Client: The target is a helix-turn-helix domain-containing protein from Serratia.

Target sequence: MNTFRCCINQLAKERGITIKQIAQRIGVSRSTAVRMMNSDALSQSGRQMFAIAVGVTLKDINEICRMIDEMEGDFKKGDNHGH

Starting antibody Fv: VH: QVQLQQSGAELVKPGASVKLSCKASGYTYTYFWFYWVKQRPGQGLEWIGEIFLGSETTNFNEKFKSKATLTVDKSSSTAYMQLSSLTSEDSAVYYCTRLRKDGYWGQGTLVTVSA VL: DIQMTQSPASLSVSVGETVTITCRASENIDDGVAWYQQKQGKSPQLLVYAADNLADGVPSRFSGSGSGTQYSLKINSLQSEDFGSYYCQHYGPTSSTFGGGTKLEIK

Folding the sequences together gives this model.
Amino acid sequence: MNTFRCCINQLAKERGITIKQIAQRIGVSRSTAVRMMNSDALSQSGRQMFAIAVGVTLKDINEICRMIDEMEGDFKKGDNHGH
Amino acid sequence: QVQLQQSGAELVKPGASVKLSCKASGYTYTYFWFYWVKQRPGQGLEWIGEIFLGSETTNFNEKFKSKATLTVDKSSSTAYMQLSSLTSEDSAVYYCTRLRKDGYWGQGTLVTVSA
Amino acid sequence: DIQMTQSPASLSVSVGETVTITCRASENIDDGVAWYQQKQGKSPQLLVYAADNLADGVPSRFSGSGSGTQYSLKINSLQSEDFGSYYCQHYGPTSSTFGGGTKLEIK
Repeated sequence: MNTFRCCINQLAKERGITIKQIAQRIGVSRSTAVRMMNSDALSQSGRQMFAIAVGVTLKDINEICRMIDEMEGDFKKGDNHGH
Repeated sequence: QVQLQQSGAELVKPGASVKLSCKASGYTYTYFWFYWVKQRPGQGLEWIGEIFLGSETTNFNEKFKSKATLTVDKSSSTAYMQLSSLTSEDSAVYYCTRLRKDGYWGQGTLVTVSA
Repeated sequence: DIQMTQSPASLSVSVGETVTITCRASENIDDGVAWYQQKQGKSPQLLVYAADNLADGVPSRFSGSGSGTQYSLKINSLQSEDFGSYYCQHYGPTSSTFGGGTKLEIK
């Protein structure tokens, strides 16, 4: 699962919302929202649409994605999973 | 085990301010919202506002916008709510919560405003 | 500002009965509704989110439904531990509003 999709899935969990609701807020079908979330090429304006739909800033999205990538990097270095 | 631990009860005089805290534990690395809710004795729930731990973006119920100030300390995963210019109408239990799919709530902090 | 009108304000019912509590929003809220149970002296607990999604650990006798401006919480085969207060909540990206609550008393 790509980093952006992981980020949106976690924010949706924290907001108590579904991907269907995110799609409604963006103004696209659920299947279109899933394709956008899975895209390696989603534009910054596309990312912003999701940020607004969840109620965060684009800066928040970028910071969370960096955190997710850092956690995966630490895991690949053989760090124990208990911190 | 995610937990929200709130600060202890407060007895304060009218016109004073009070600062309540809510510490999130059981997470190692997560961005989330703290929601604040008021409940007067024998009354329903009122949403005060929210703060996002990441950007510290806040949103308020307009009724509380001049009453409450929300802040966070990211390093301790602790949210704060300061209530200003207290009156008897501010006597209530104040909850912090995370509107998650599993719905964690703090235990509440009783604030009593008395002359 | 979105208003949430919750009804009824109170109910007195017997164990085993089916209960329906409703909330009407002042405008379309696109399933941005949660339901909570609060027992006296306790913090609220989430029952339902996103109109019809059961929260973790909530018994299947609870269900949420609705769309647009009208939403309901249903409790099938009421148990003695279900008495208490129930609240609906609208939540959106930047705002939230609770309904007035329903006190459920068991005969």

Consultant: Every structure and outcome here is a prediction, and none comes from a binding measurement.

Client: I number each chain sequentially, with H: for heavy, L: for light and no prefix for the target. The first step is H:F52→Y, in CDR-H2, where the phenylalanine rests against L11, V56, D60 and I64. Does it do anything to binding?

Consultant: Yes, it is predicted to weaken it greatly, and the variant cannot be placed reliably. This mostly hydrophobic patch may have no room or partner for the added hydroxyl. The starting design remains the parent.

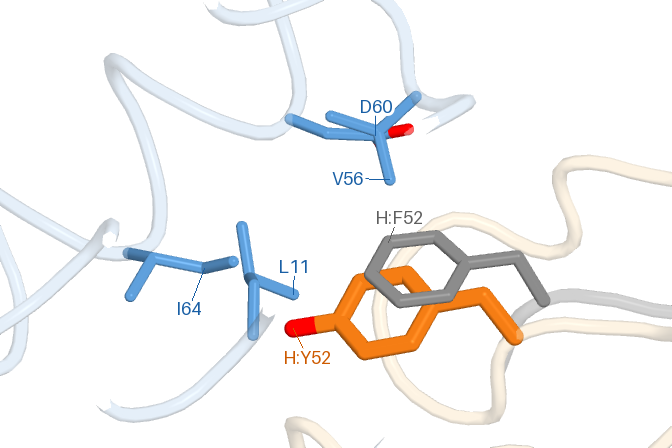
H:F52→Y beside L11, V56, D60 and I64, with the old side chain gray, the new one orange and the target's residues blue. Only one of the repeated predictions is pictured each time, with dashes for its possible hydrogen bonds; the text counts only contacts that most of the models share.

Client: Next is H:Y31→F, in CDR-H1, where the tyrosine lies against I64 and M67. Better, worse or a tie?

Consultant: A predicted tie, so the parent stays. Phenylalanine keeps those contacts and adds Q10 and F75, while H:W33 loses V54. The hydroxyl seems dispensable.

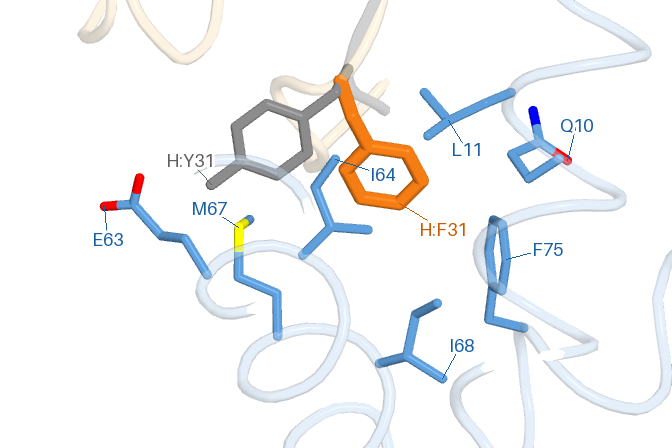
H:Y31→F with Q10, I64, M67 and F75.

Client: H:Y35 hydrogen-bonds to R15, and H:S55 to D60. Should H:Y35→R with H:S55→A go into affinity maturation?

Consultant: No; the pair is predicted to undermine binding. The arginine puts positive charge beside R15, alanine cannot make the side-chain bond to D60, and H:W33 loses V54. Repulsion or the missing bonds could be responsible.

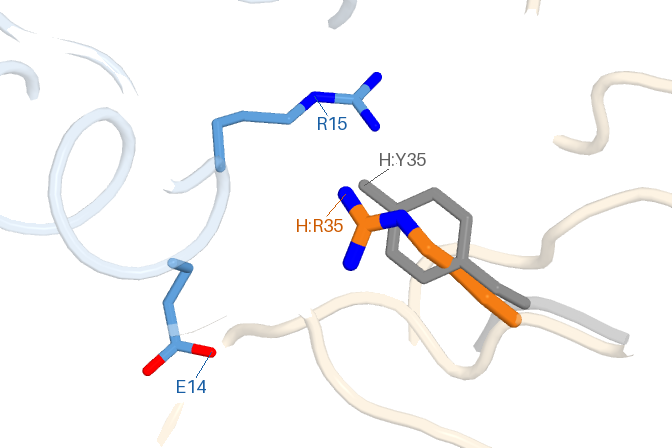
H:Y35→R with E14 and R15.

Client: The framework residue L:Y49 leans on G16. Does L:Y49→T affect binding?

Consultant: Not really, it is modelled as neutral and isn't kept. The shorter threonine hardly reaches G16, so that contact probably contributes little.

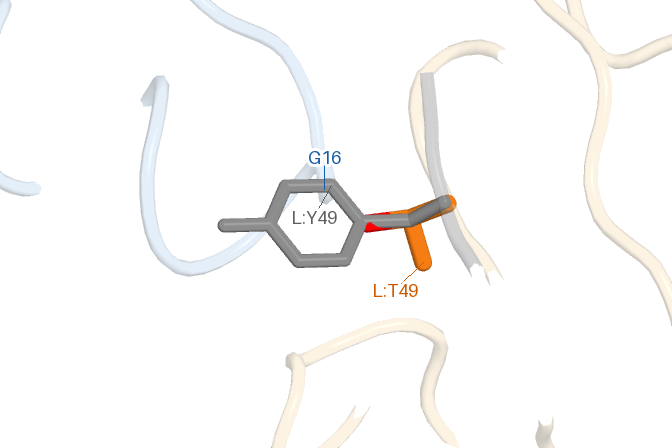
L:Y49→T with G16.

Client: H:K101, in CDR-H3, grazes K13. L:P93, in CDR-L3, contacts R25 and has a backbone hydrogen bond with R15. How would you tag H:K101→Q with L:P93→L?

Consultant: Better, by prediction, and this becomes the parent. Glutamine still only grazes K13, while leucine keeps the R15 bond and leaves R25. H:R100 no longer crowds K13, though H:W33 loses V54 and L:Y91 loses I17. Less positive charge near K13 may help, but neither change can be credited alone.

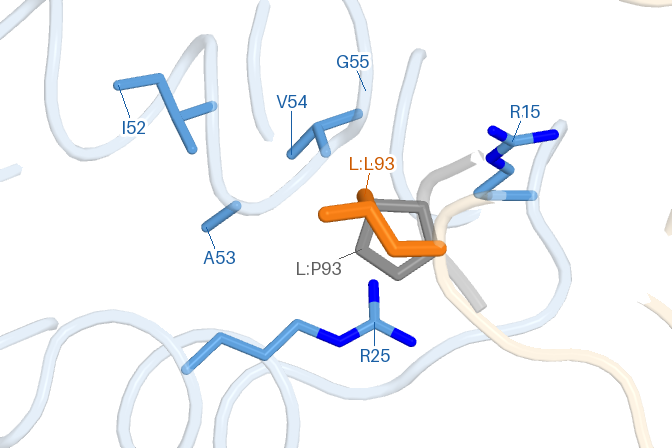
L:P93→L with R15, R25, V54 and G55.

Client: H:W33 lies against L11, E14, R15 and V56, and H:L99 against R15. Should H:W33→D with H:L99→Q go forward?

Consultant: No; predicted binding falls sharply, and no dependable complex emerges. Replacing a broad ring with a small acid near E14 and hydrophobic residues is a plausible cause, though the glutamine may contribute.

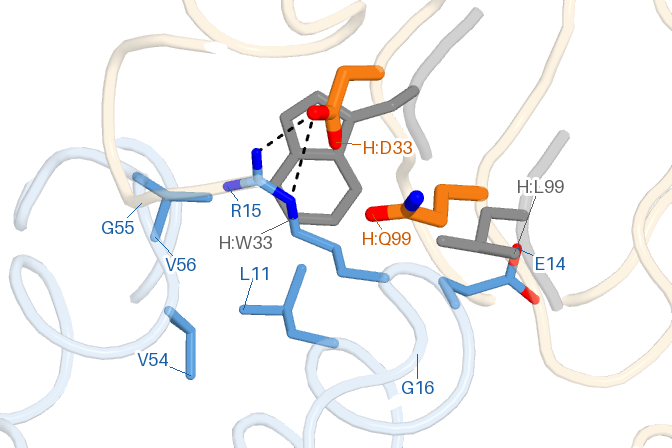
H:W33→D and H:L99→Q with L11, E14, R15 and V56.

Client: Take the same tryptophan along with H:R100, which only skims K13 and E14. Does H:W33→L with H:R100→I alter binding?

Consultant: Yes, it is computed to be much weaker. Leucine touches E14 and R15 but misses L11 and V56, and isoleucine meets R15 and G16. Both form backbone hydrogen bonds with E14. L:L93 gains A53, but H:Y29 and H:Y31 lose M67. Tryptophan's reach may matter, although it is never changed alone.

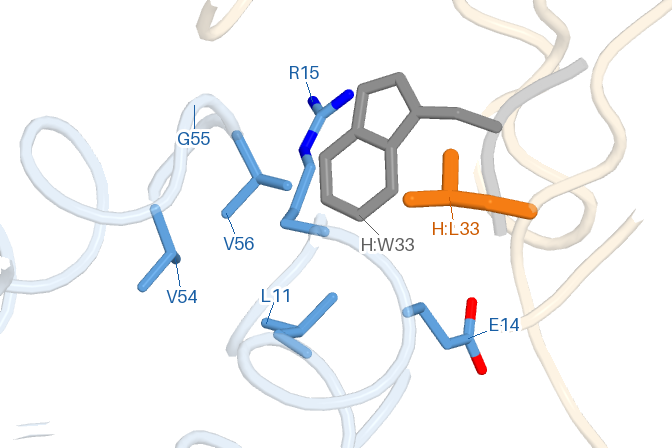
H:W33→L with L11, E14, R15 and V56.

Client: L:D31, in CDR-L1, has a backbone hydrogen bond with Q21. What tag does L:D31→L get?

Consultant: A tie in the predictions, so it is left out. Leucine trades the bond for contact with K20 and Q21. L:D30 gains a salt bridge to R25, which L:L93 also touches, while H:R100 nears the like-charged K13. These shifts may cancel.

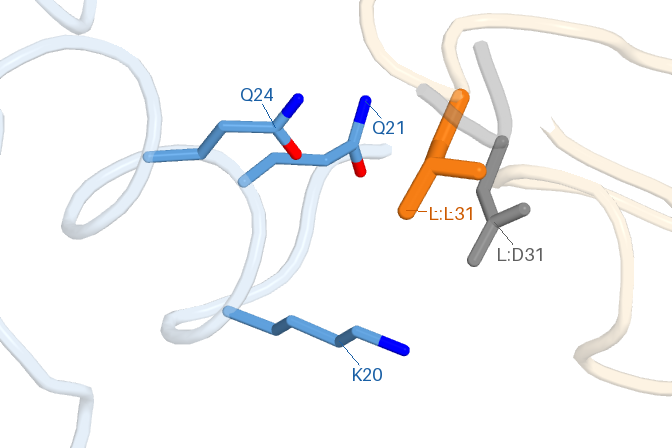
L:D31→L with K20, Q21 and Q24.

Client: Back to H:Y35 and its hydrogen bond to R15. Is H:Y35→F worth including?

Consultant: It's optional; predicted binding seems unaffected, and the parent keeps tyrosine. The ring rests against R15, L:G92 gains a backbone bond with that residue, and H:R100 approaches K13. The hydroxyl appears unnecessary when the ring remains.

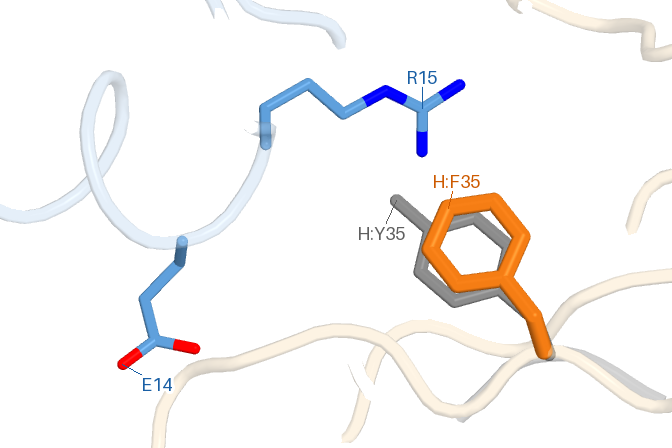
H:Y35→F with E14 and R15.

Client: H:Y31 touches I64 and M67, while L:D30 touches Q24 and has a backbone bond with Q21. Does H:Y31→H with L:D30→N do anything?

Consultant: Not really, the pair is predicted to be neutral and is set aside. Histidine keeps I64 and M67, asparagine only brushes Q21 and Q24, and H:Y29 loses M67. Both sites seem tolerant.

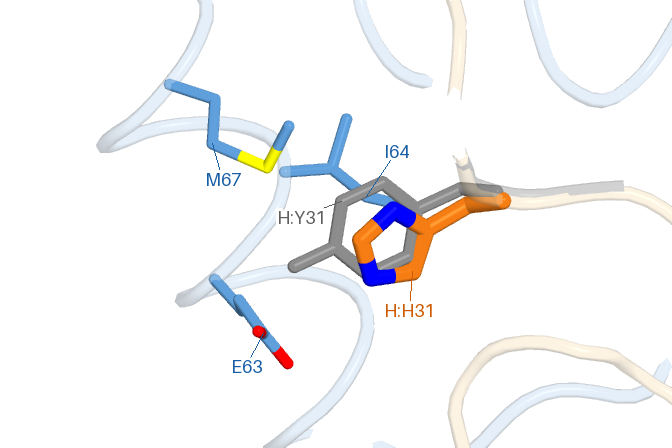
H:Y31→H with E63, I64 and M67.

Client: In this parent, H:F52 covers L11, V56 and D60. Better, worse or a tie for H:F52→D?

Consultant: Far worse, as modelled, with no trustworthy binding arrangement. Aspartate would remove the nonpolar surface and bring negative charge toward D60, both probably unfavorable.

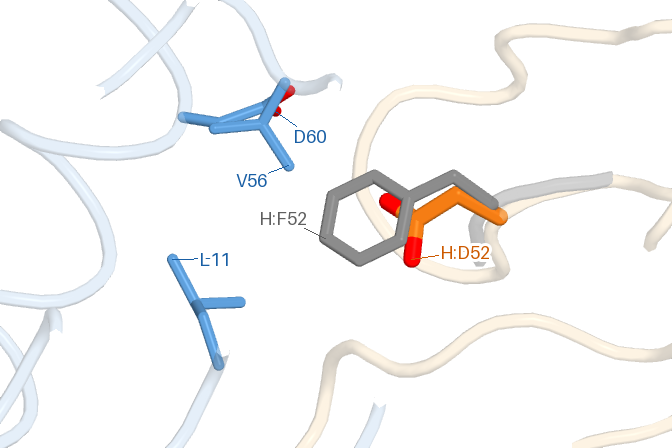
H:F52→D, laid onto the earlier design's pose, with L11, V56 and D60.

Client: H:Y35 still bonds to R15, and H:R100 skims K13 and E14. Should H:Y35→H with H:R100→M advance?

Consultant: No; they are expected to weaken binding. Histidine scarcely reaches R15, and methionine settles against R15 and G16. H:W33 gains a backbone bond with E14 but loses its packing against L11 and E14. That disturbance may be the cost, and either change could cause it.

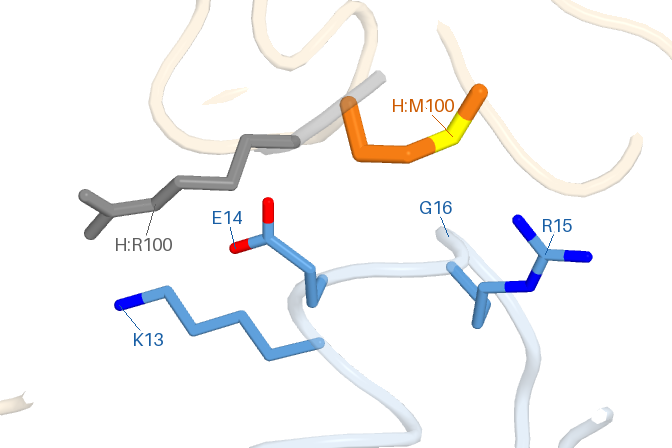
H:R100→M with K13, E14, R15 and G16.

Client: H:Y29, in CDR-H1, touches M67. Does H:Y29→F make a difference?

Consultant: Not really, the prediction is neutral and tyrosine stays. Phenylalanine reaches Q10, L11, E14 and I64 as well as M67, so wider contact need not mean a better design.

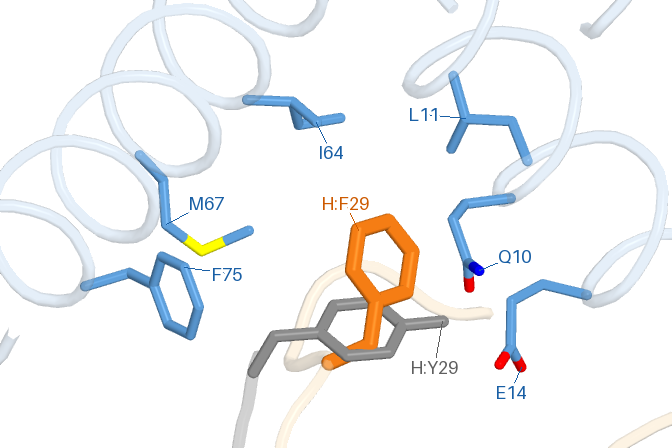
H:Y29→F with Q10, L11, E14, I64 and M67.

Client: How would you tag H:F52→L, at the ring covering L11, V56 and D60?

Consultant: Worse, by prediction, though less severely than tyrosine or aspartate. Leucine loses L11 and hardly meets V56 or D60, while H:Y31 picks up D60. The site seems to need phenylalanine's shape as well as its nonpolar character.

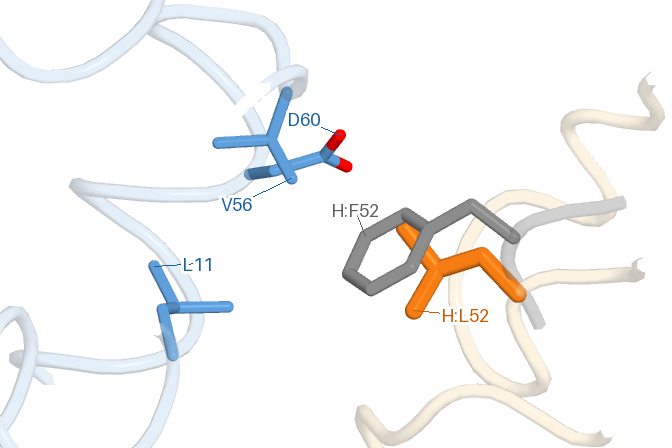
H:F52→L with L11, V56 and D60.

Client: H:L99, in CDR-H3, rests against R15. Should H:L99→N go into maturation?

Consultant: Yes; it is predicted to boost binding, and the variant becomes the parent. Asparagine lies against K13 and E14, and H:D102 gains a salt bridge to K13. A small polar residue may suit this charged helix surface and let the loop settle differently.

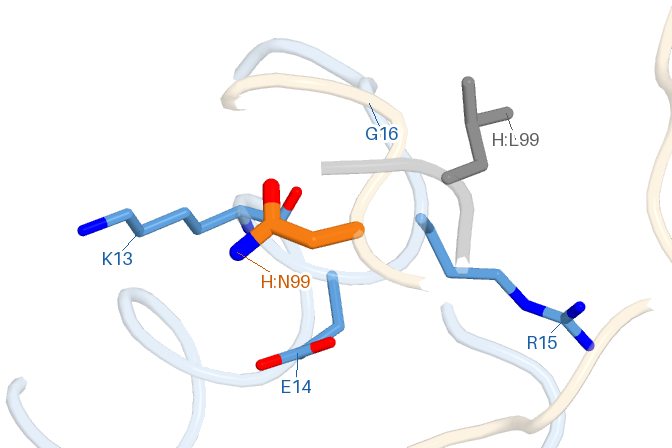
H:L99→N with K13, E14, R15 and G16.

Client: H:Y29 now touches Q10 and M67. L:L93 lies against V54 and G55 and keeps its backbone bond with R15. Does H:Y29→W with L:L93→P affect binding?

Consultant: Yes, it is predicted to weaken it greatly. Tryptophan adds E14 and I64, and proline keeps the R15 bond but trades V54 and G55 for R25. H:N99 loses K13, while H:S55 gains a backbone bond with D60. Losing leucine's contacts may hurt, but so may tryptophan's bulk.

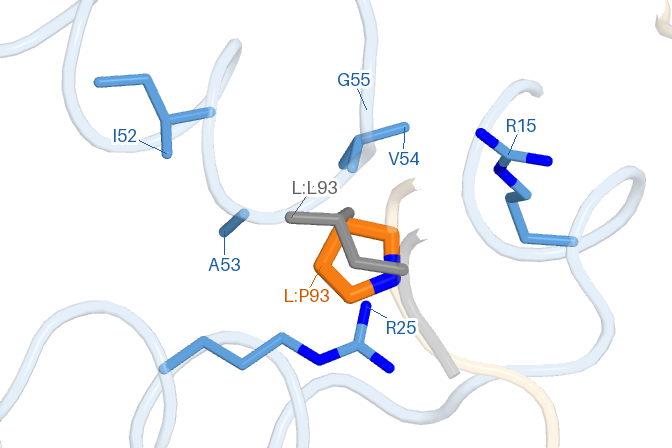
L:L93→P with R15, R25, V54 and G55.

Client: H:R100 now hydrogen-bonds to the backbones of E14 and R15, lying against R15 despite their like charges. H:D102 forms the salt bridge to K13. Your tag for H:R100→N with H:D102→Y?

Consultant: Worse, as computed, so the parent stands. Asparagine merely touches E14, and tyrosine meets K13 without a charge to pair with it. H:N99 loses K13, H:Y35 switches its bond from E14 to R15, and H:S55 gains a backbone bond with D60. The lost salt bridge and backbone bonds are likely causes, but their effects cannot be separated.

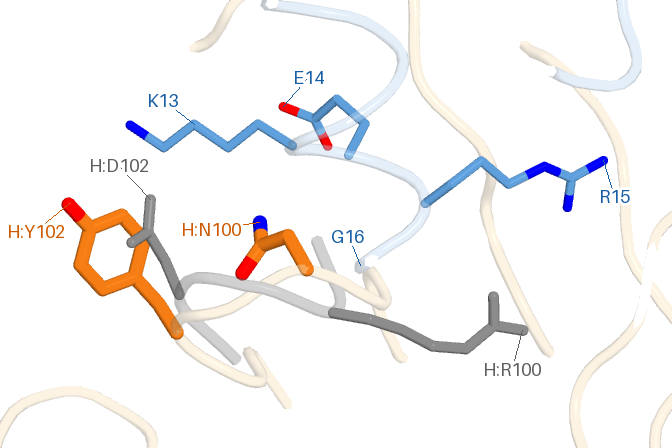
H:R100→N and H:D102→Y with K13, E14, R15 and G16.

Client: Which design is best overall?

Consultant: The one carrying H:L99→N, H:K101→Q and L:P93→L. It is predicted to bind far better than the start, with a confidently modelled interface.

Final sequence: VH: QVQLQQSGAELVKPGASVKLSCKASGYTYTYFWFYWVKQRPGQGLEWIGEIFLGSETTNFNEKFKSKATLTVDKSSSTAYMQLSSLTSEDSAVYYCTRNRQDGYWGQGTLVTVSA VL: DIQMTQSPASLSVSVGETVTITCRASENIDDGVAWYQQKQGKSPQLLVYAADNLADGVPSRFSGSGSGTQYSLKINSLQSEDFGSYYCQHYGLTSSTFGGGTKLEIK

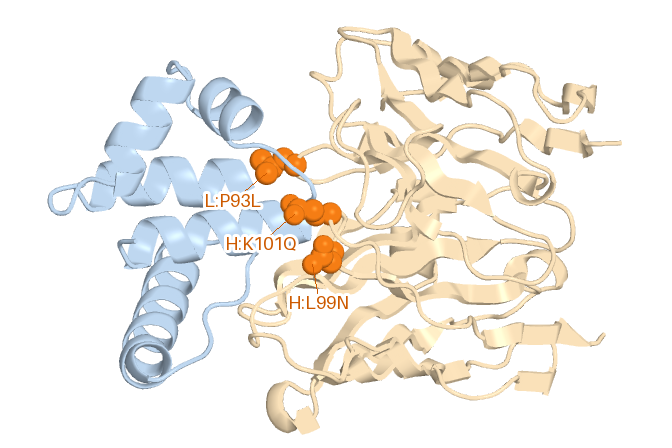
The whole final complex, with the target pale blue, the binder pale orange and the side chains that differ from the start as orange spheres.

Client: So what does this target want from a binder?

Consultant: The predictions favor phenylalanine at H:52 and, with less direct evidence, tryptophan at H:33, covering the hydrophobic patch at L11 and V56. They favor a polar network around K13, E14 and R15, with asparagine at H:99 and salt bridges from H:D102 to K13, H:R98 to E14 and H:E50 to R15. The last two are never varied, so their importance is inferred from contacts.

Tyrosine or phenylalanine suits H:35. Glutamine at H:101 and leucine at L:93 are favored as a pair, while H:31, L:30, L:31 and L:49 tolerate the changes tried. H:29 accepts phenylalanine.

The predictions argue against tyrosine, aspartate or leucine at H:52. Shrinking H:W33, putting arginine or histidine at H:35, replacing H:R100 or H:D102, and pairing H:W29 with L:P93 also look risky, though that evidence comes only from combined changes.